Editing an antibody Fv against an XRE family transcriptional regulator

The starting design is an antibody Fv that sits with loops from both chains against the helices and connecting loops of its target, an XRE family transcriptional regulator from Chloroflexota.

Target sequence: MNSHLRILIAQKELRERRRLSVRVIAEESGASRSAIERLMNNTIREVPLDDLARLCVWLDCQPGDILRLEPLPEEPAR

Starting design: VH: QITLKESGPTLVKPTQTLTLTCTFSGFSASDLNLKVSWIRQPPGKALEWLASIWGLDIKFNNPSLKSRLTVTKDTSKNQVVLTMTNMDPVDTATYYCARRMFNPRTDELRFIWGQGTLVTVSS VL: DIQMTQSPSSLSTSVGDRVTITCRASQDISYLLAWYQQKPGKAPKLLIYAADNLESGVASRFSGSGSGTDFTFTISSLQPEDVATYFCQQYSPLSWTFGQGTKLEIK

All structures and binding verdicts here come from computed interfaces, and none has been checked by experiment. Numbering is sequential along each chain. Binder residues are marked heavy or light, and the rest belong to the target.

Heavy Leu32, Lys35, Trp54 and Leu56 gather around Val57 on a target helix. Just beyond it, Asp60 forms salt bridges with heavy Lys35 and Arg100. Heavy Phe102 lies against Asp60 and Arg15, and heavy Asp107 pairs with that arginine. Light Ser30, Tyr31 and Leu32 cover the target from Glu16 to Arg18, light Asp52 pairs with Arg17, and light Pro93 and Leu94 rest on the target's Glu28 and Glu27. This design is the first incumbent, the best so far, on which each step is built.

1. In which direction does heavy Phe60→Gln + light Ser30→Glu push predicted binding? Steeply downward. In the incumbent, heavy Phe60 only grazes Glu28, while light Ser30 hydrogen-bonds to the backbone of Glu16 and Arg17. The variant cannot be placed reliably, so its contacts are unknown. A longer, acidic side chain may sit badly beside Glu16, but either edit could be responsible. Both are dropped.

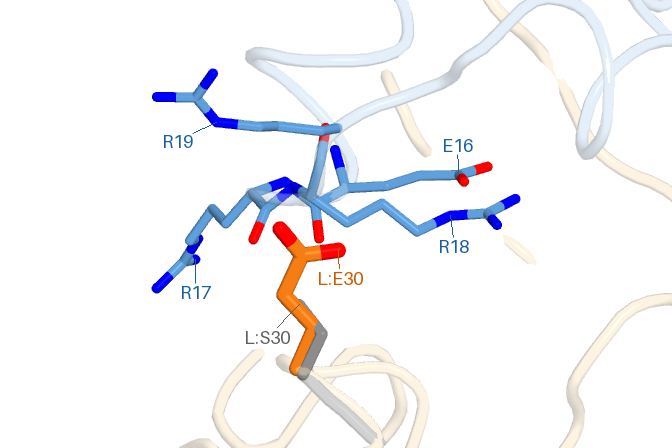
Light Ser30→Glu is laid onto the incumbent's pose near Glu16, Arg17 and Arg18, with the old side chain gray, the new one orange and target residues blue. Each close-up shows one of several predicted models, with close polar atoms joined by dashes; the text follows the consensus of the predictions, so the two can differ.

2. Would the heavy Lys35→Asn + heavy Trp54→Met variant be expected to bind less well than the incumbent? No, about as well. The old pair holds Val57, Trp58 and Asp60, whereas both new residues lie against Gln62 in a different pose. Because the binder has moved, the tie does not show that the old contacts are dispensable in the original pose. The incumbent stays.

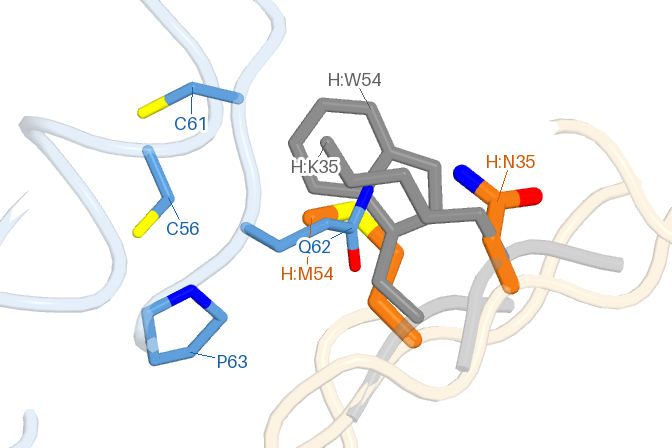
Heavy Lys35→Asn + heavy Trp54→Met appear near Cys61 and Gln62, with the old binder laid onto the new pose.

3. Is modelled binding tighter, looser or the same with heavy Pro104→Ile + heavy Asp107→Asn? About the same. The proline only brushes Asp60, while the isoleucine settles against Cys61. The neutral asparagine still touches Arg15 but gives up the salt bridge. Elsewhere, heavy Arg105 gains a salt bridge with Asp65, heavy Trp54 leaves Trp58 and light Leu32 leaves Arg18. Gains and losses may cancel, or each may matter little. Neither edit is kept.

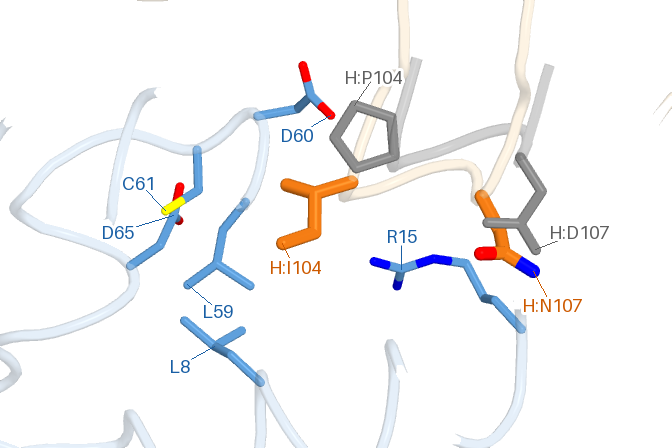
Heavy Pro104→Ile + heavy Asp107→Asn are shown with Arg15, Asp60, Cys61 and Asp65.

4. Which way does heavy Trp54→Lys + heavy Pro104→Asn move computed binding? Downward. The tryptophan lies against Val57 and Trp58, and the proline has only marginal contact with Asp60. No dependable pose emerges for the variant. Replacing a broad aromatic ring with a charged chain plausibly suits that nonpolar patch poorly, though the two edits are not separated. The incumbent stands.

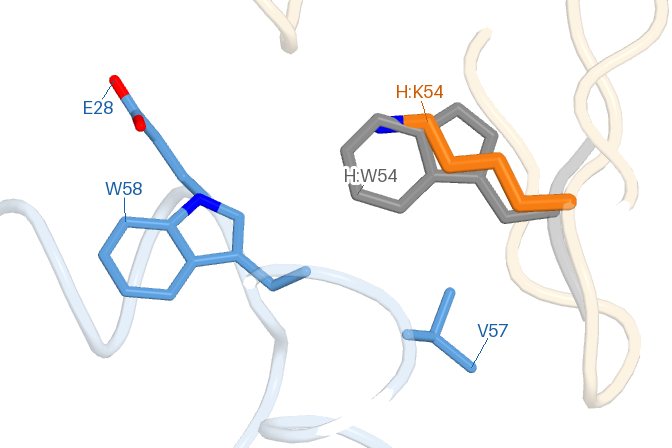
Heavy Trp54→Lys is shown with Glu28, Val57 and Trp58.

5. Is the heavy Ile58→Arg variant predicted to bind less well than the incumbent? No, better. The isoleucine rests against Arg54. The arginine reaches Ser29 and Gly30 and hydrogen-bonds to the backbone of Glu27, Glu28 and Ser29. Backbone carbonyls tend to be exposed where a helix ends, so a long polar side chain probably suits this spot, even with the like charge of Arg54 nearby. This single edit makes the new incumbent.

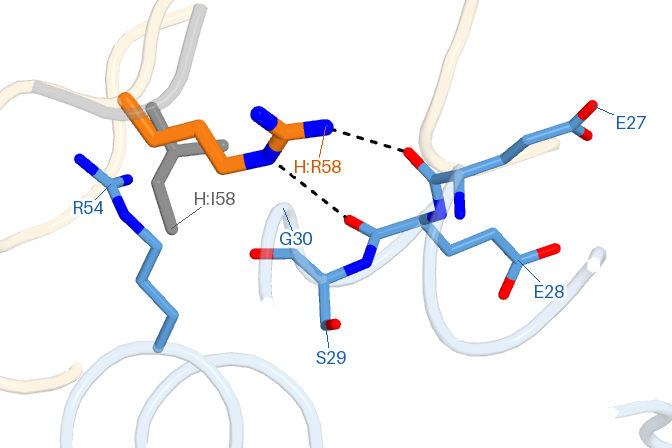
Heavy Ile58→Arg is shown with Glu27 through Gly30 and Arg54.

6. What is the predicted verdict on light Tyr31→Asp + light Pro93→Lys: tighter, looser or the same? Looser. The tyrosine leans on Arg17 and the proline on Glu28, but the aspartate scarcely reaches Arg15 and the lysine finds no lasting partner. Light Ser30 shifts a backbone hydrogen bond from Arg17 to Arg15, light Ser67 gains a bond to Arg17 as light Ala50 loses one, and light Leu32 leaves Arg18. The new contacts apparently fail to repay the lost packing, and both edits are discarded.

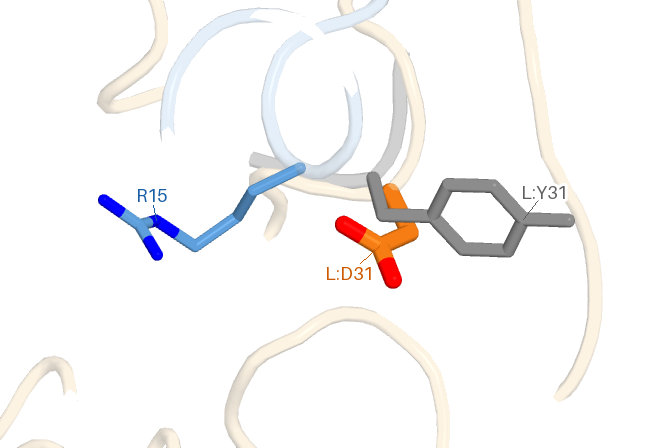
Light Tyr31→Asp appears near Arg15, with the old binder laid onto the new pose.

7. In which direction does heavy Leu56→Asp + light Tyr31→Ala push modelled binding? Strongly upward. The leucine touches Ala53, Arg54 and Val57. The aspartate keeps the latter two and forms a salt bridge with Arg54, which may also ease repulsion between that residue and heavy Arg58. The small alanine stays against Arg17, adds contact with Glu16 and bonds to it backbone to backbone, suggesting a closer approach. Light Ser30 trades its bond to Arg17 for contact with Arg18. The credit cannot be divided, and both edits enter the incumbent.

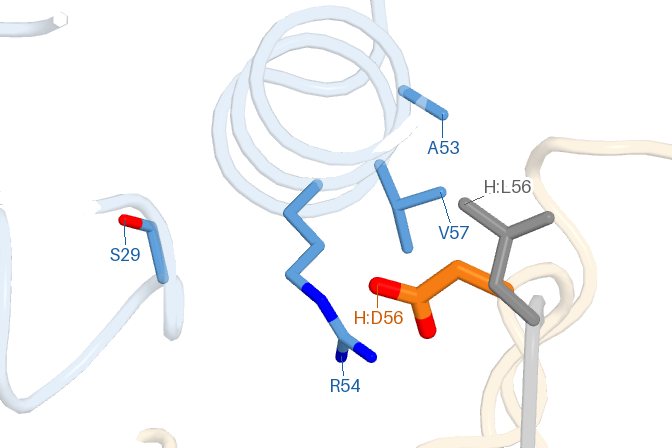
Heavy Leu56→Asp is shown with Ala53, Arg54 and Val57.

8. Would heavy Asn33→Lys be expected to weaken binding? No, it stays about level. The asparagine skims the surface around Val57 and Asp60, while the lysine makes firmer contact with Asp60 and Cys61, without a salt bridge. Meanwhile heavy Arg58 loses its packing against Ser29 and Gly30, perhaps offsetting any benefit. The edit is left behind.

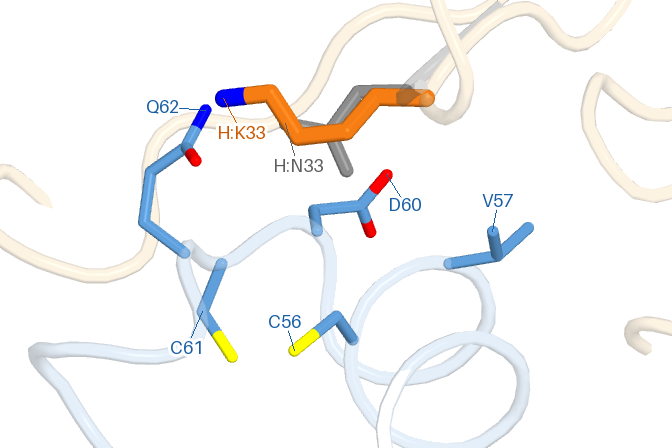
Heavy Asn33→Lys is shown with Val57, Asp60 and Cys61.

9. Does heavy Pro104→Ile + light Ser30→Gly leave computed binding tighter, looser or the same? Tighter. In this incumbent the proline rests on Asp60 and the serine on Arg18. The isoleucine only brushes Leu8, Leu59, Asp60 and Cys61, and the glycine skims Glu16 through Arg18. Heavy Asp107 gains packing against Arg15, while light Ala50 loses its backbone bond to Arg17. These contacts do not readily explain the gain. Both edits are carried forward.

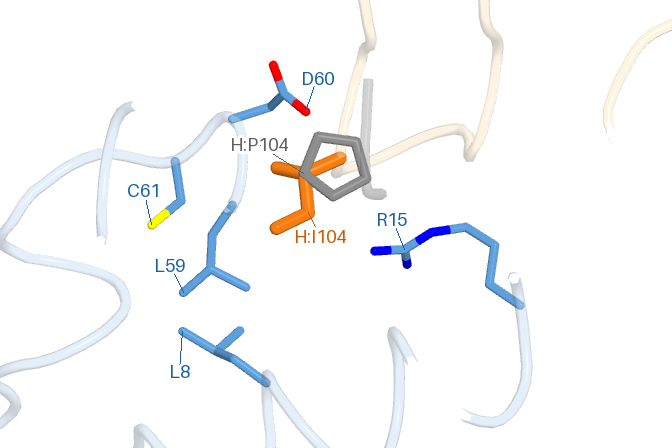
Heavy Pro104→Ile is shown with Leu8, Leu59, Asp60 and Cys61.

10. Where does heavy Arg105→Asn send predicted binding? Nowhere much; it stays put. The arginine forms a salt bridge with Asp65, and the shorter, neutral asparagine makes no consistent contact with the target. That bridge seems to contribute little, as is common when water competes for surface charges. The incumbent keeps its arginine.

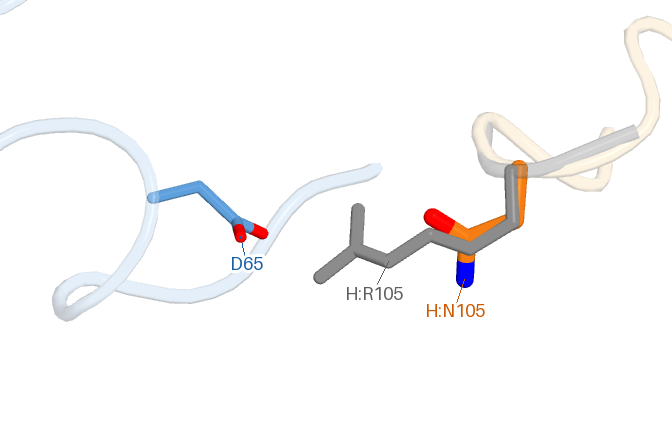
Heavy Arg105→Asn is shown with Asp65.

11. Would the heavy Asp107→Gly variant bind less well in the prediction? No, about as well. The aspartate lies against Arg15 and pairs with its charge, whereas glycine hardly reaches it. Since removing the whole side chain changes so little, this salt bridge also looks dispensable. The incumbent is unchanged.

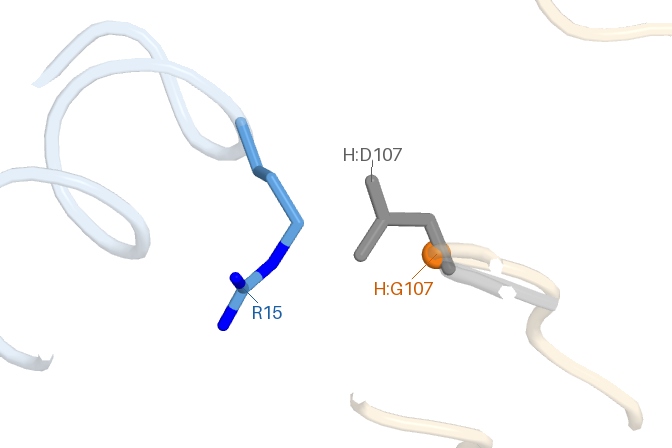
Heavy Asp107→Gly is shown with Arg15.

12. Tighter, looser or the same: what is predicted for light Gly30→His + light Pro93→Gly? Looser. The histidine makes fuller contact with Arg18 than the glycine it replaces. However, the proline's contact with Glu28 vanishes, light Leu94 comes off Glu27, and heavy Arg58 loses packing against Ser29. Proline's rigid ring may hold this loop in shape. Step 6 fits that reading, though neither step changes the proline alone. Both edits are dropped.

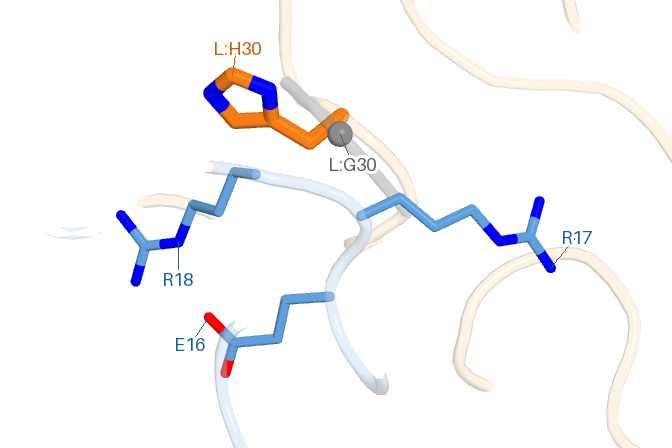
Light Gly30→His is shown with Glu16, Arg17 and Arg18.

13. Which way does heavy Arg58→Lys + light Ala31→Leu shift expected binding? Neither way to speak of. The lysine keeps the arginine's contact with Ser29 and Gly30 but lacks its backbone hydrogen bonds, so reaching this spot may matter more than those particular bonds. The leucine preserves the alanine's contacts with Glu16 and Arg17, including the backbone bond. Heavy Asp56 gains packing against Arg54, and light Asp52 loses its salt bridge with Arg17. The incumbent remains.

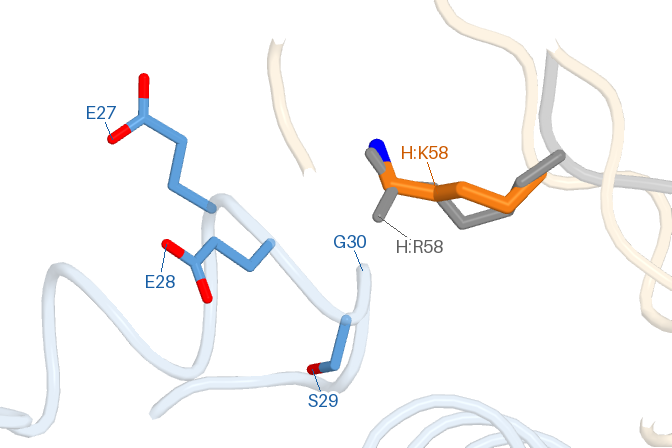
Heavy Arg58→Lys is shown with Glu27 through Gly30.

14. Is the heavy Asp107→Ile variant computed to bind less well than the incumbent? No, about equally well. Isoleucine lies against Arg15 as the aspartate does, but cannot form the salt bridge. Together with step 11, this suggests that the position needs neither a negative charge nor a particular size. The edit is not adopted.

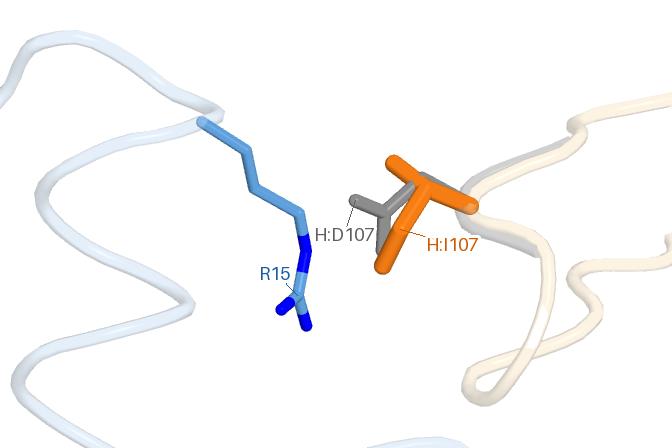
Heavy Asp107→Ile is shown with Arg15.

15. Is predicted binding tighter, looser or the same after heavy Arg58→Gln + light Ala31→Asn? Much the same. Of the arginine's backbone bonds, glutamine retains the one to Ser29, and it rests against Arg54, as heavy Asp56 now does too. The asparagine keeps the alanine's contacts and adds a hydrogen bond to the backbone of Arg15. Positive charge thus seems optional at heavy position 58, unless one edit masks the other. Neither is kept.

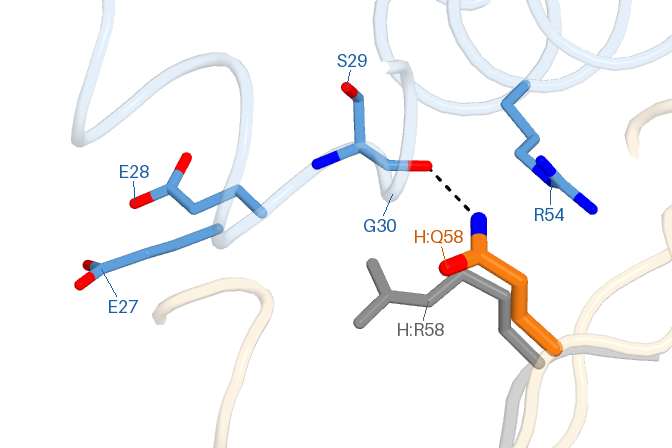
Heavy Arg58→Gln is shown with Glu27 through Gly30 and Arg54.

16. In which direction does heavy Arg58→Lys + heavy Asp107→Ser push modelled binding? It stays roughly where it is. Lysine again lies against Ser29 and Gly30 without the arginine's backbone bonds, and serine reduces the salt bridge with Arg15 to a faint touch. This agrees with the tolerance already seen at both positions, and the incumbent holds.

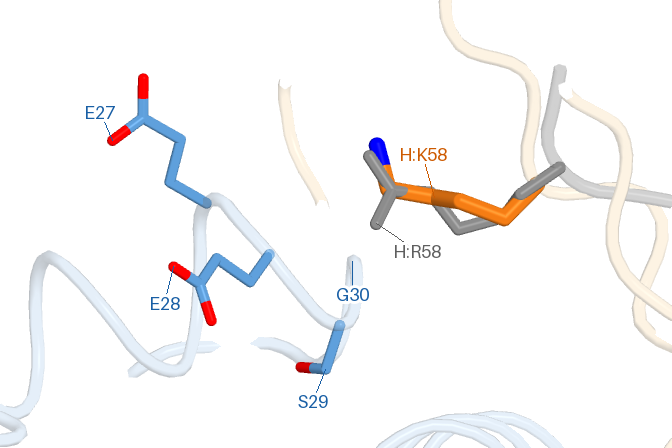
Heavy Arg58→Lys is shown beside Glu27, Glu28, Ser29 and Gly30.

17. Would the heavy Trp54→Ile + light Leu32→His variant be expected to bind less well than the incumbent? Yes, less well. Where the tryptophan covers Val57 and Trp58, the isoleucine only grazes Val57, and heavy Asp56 loses its hold on that valine too. The histidine keeps the leucine's contacts with Glu16 and Arg18 and adds a hydrogen bond to Glu16. The lost aromatic packing is the likelier cause, although the histidine may contribute. Both edits are discarded.

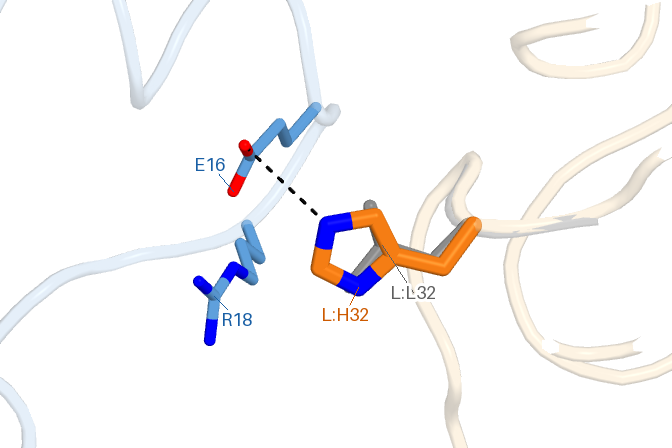
Light Leu32→His is shown with Glu16 and Arg18.

The best design overall is the incumbent from step 9, which has a confidently modelled interface and is predicted to bind far better than the start. It carries heavy Leu56→Asp + heavy Ile58→Arg + heavy Pro104→Ile + light Ser30→Gly + light Tyr31→Ala.

Final design: VH: QITLKESGPTLVKPTQTLTLTCTFSGFSASDLNLKVSWIRQPPGKALEWLASIWGDDRKFNNPSLKSRLTVTKDTSKNQVVLTMTNMDPVDTATYYCARRMFNIRTDELRFIWGQGTLVTVSS VL: DIQMTQSPSSLSTSVGDRVTITCRASQDIGALLAWYQQKPGKAPKLLIYAADNLESGVASRFSGSGSGTDFTFTISSLQPEDVATYFCQQYSPLSWTFGQGTKLEIK

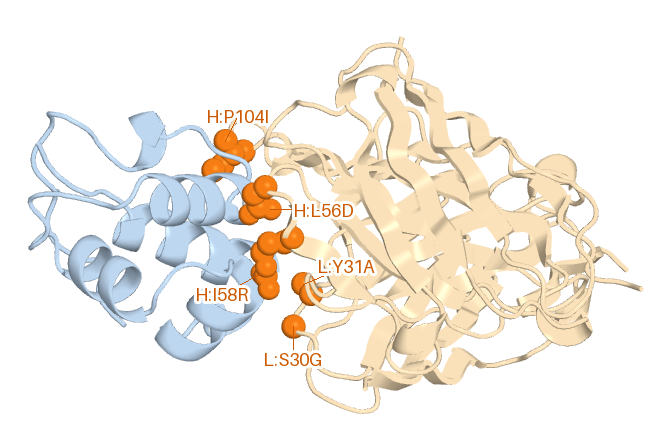
The whole final complex shows the target in pale blue, the binder in pale orange and the side chains that differ from the start as orange spheres.

What does this target want from a binder? Around Val57 and Trp58, the predictions favor a broad aromatic side chain at heavy position 54, with heavy Leu32 alongside. Heavy Lys35 and Arg100 supply positive charge for the target's Asp60, and heavy Phe102 packs there too, though their individual worth is untested. Heavy position 58 does well with a long polar residue that reaches the helix end at Ser29: arginine outranks isoleucine, and lysine and glutamine hold level in paired edits. Aspartate at heavy position 56 shares in the largest gain, although its salt bridge with Arg54 does not persist in the final model.

On the light chain, the predictions favor a residue at position 31 whose backbone can bond to the target's Glu16, as alanine, leucine and asparagine all do. Light Gly30 and Leu32 flank it, and light Pro93 and Leu94 cover the target's Glu27 and Glu28. Heavy positions 105 and 107 tolerate change despite their salt bridges. The edits to avoid, each seen only with a partner, are lysine or isoleucine for heavy Trp54, lysine or glycine for light Pro93, and glutamate or histidine at light position 30.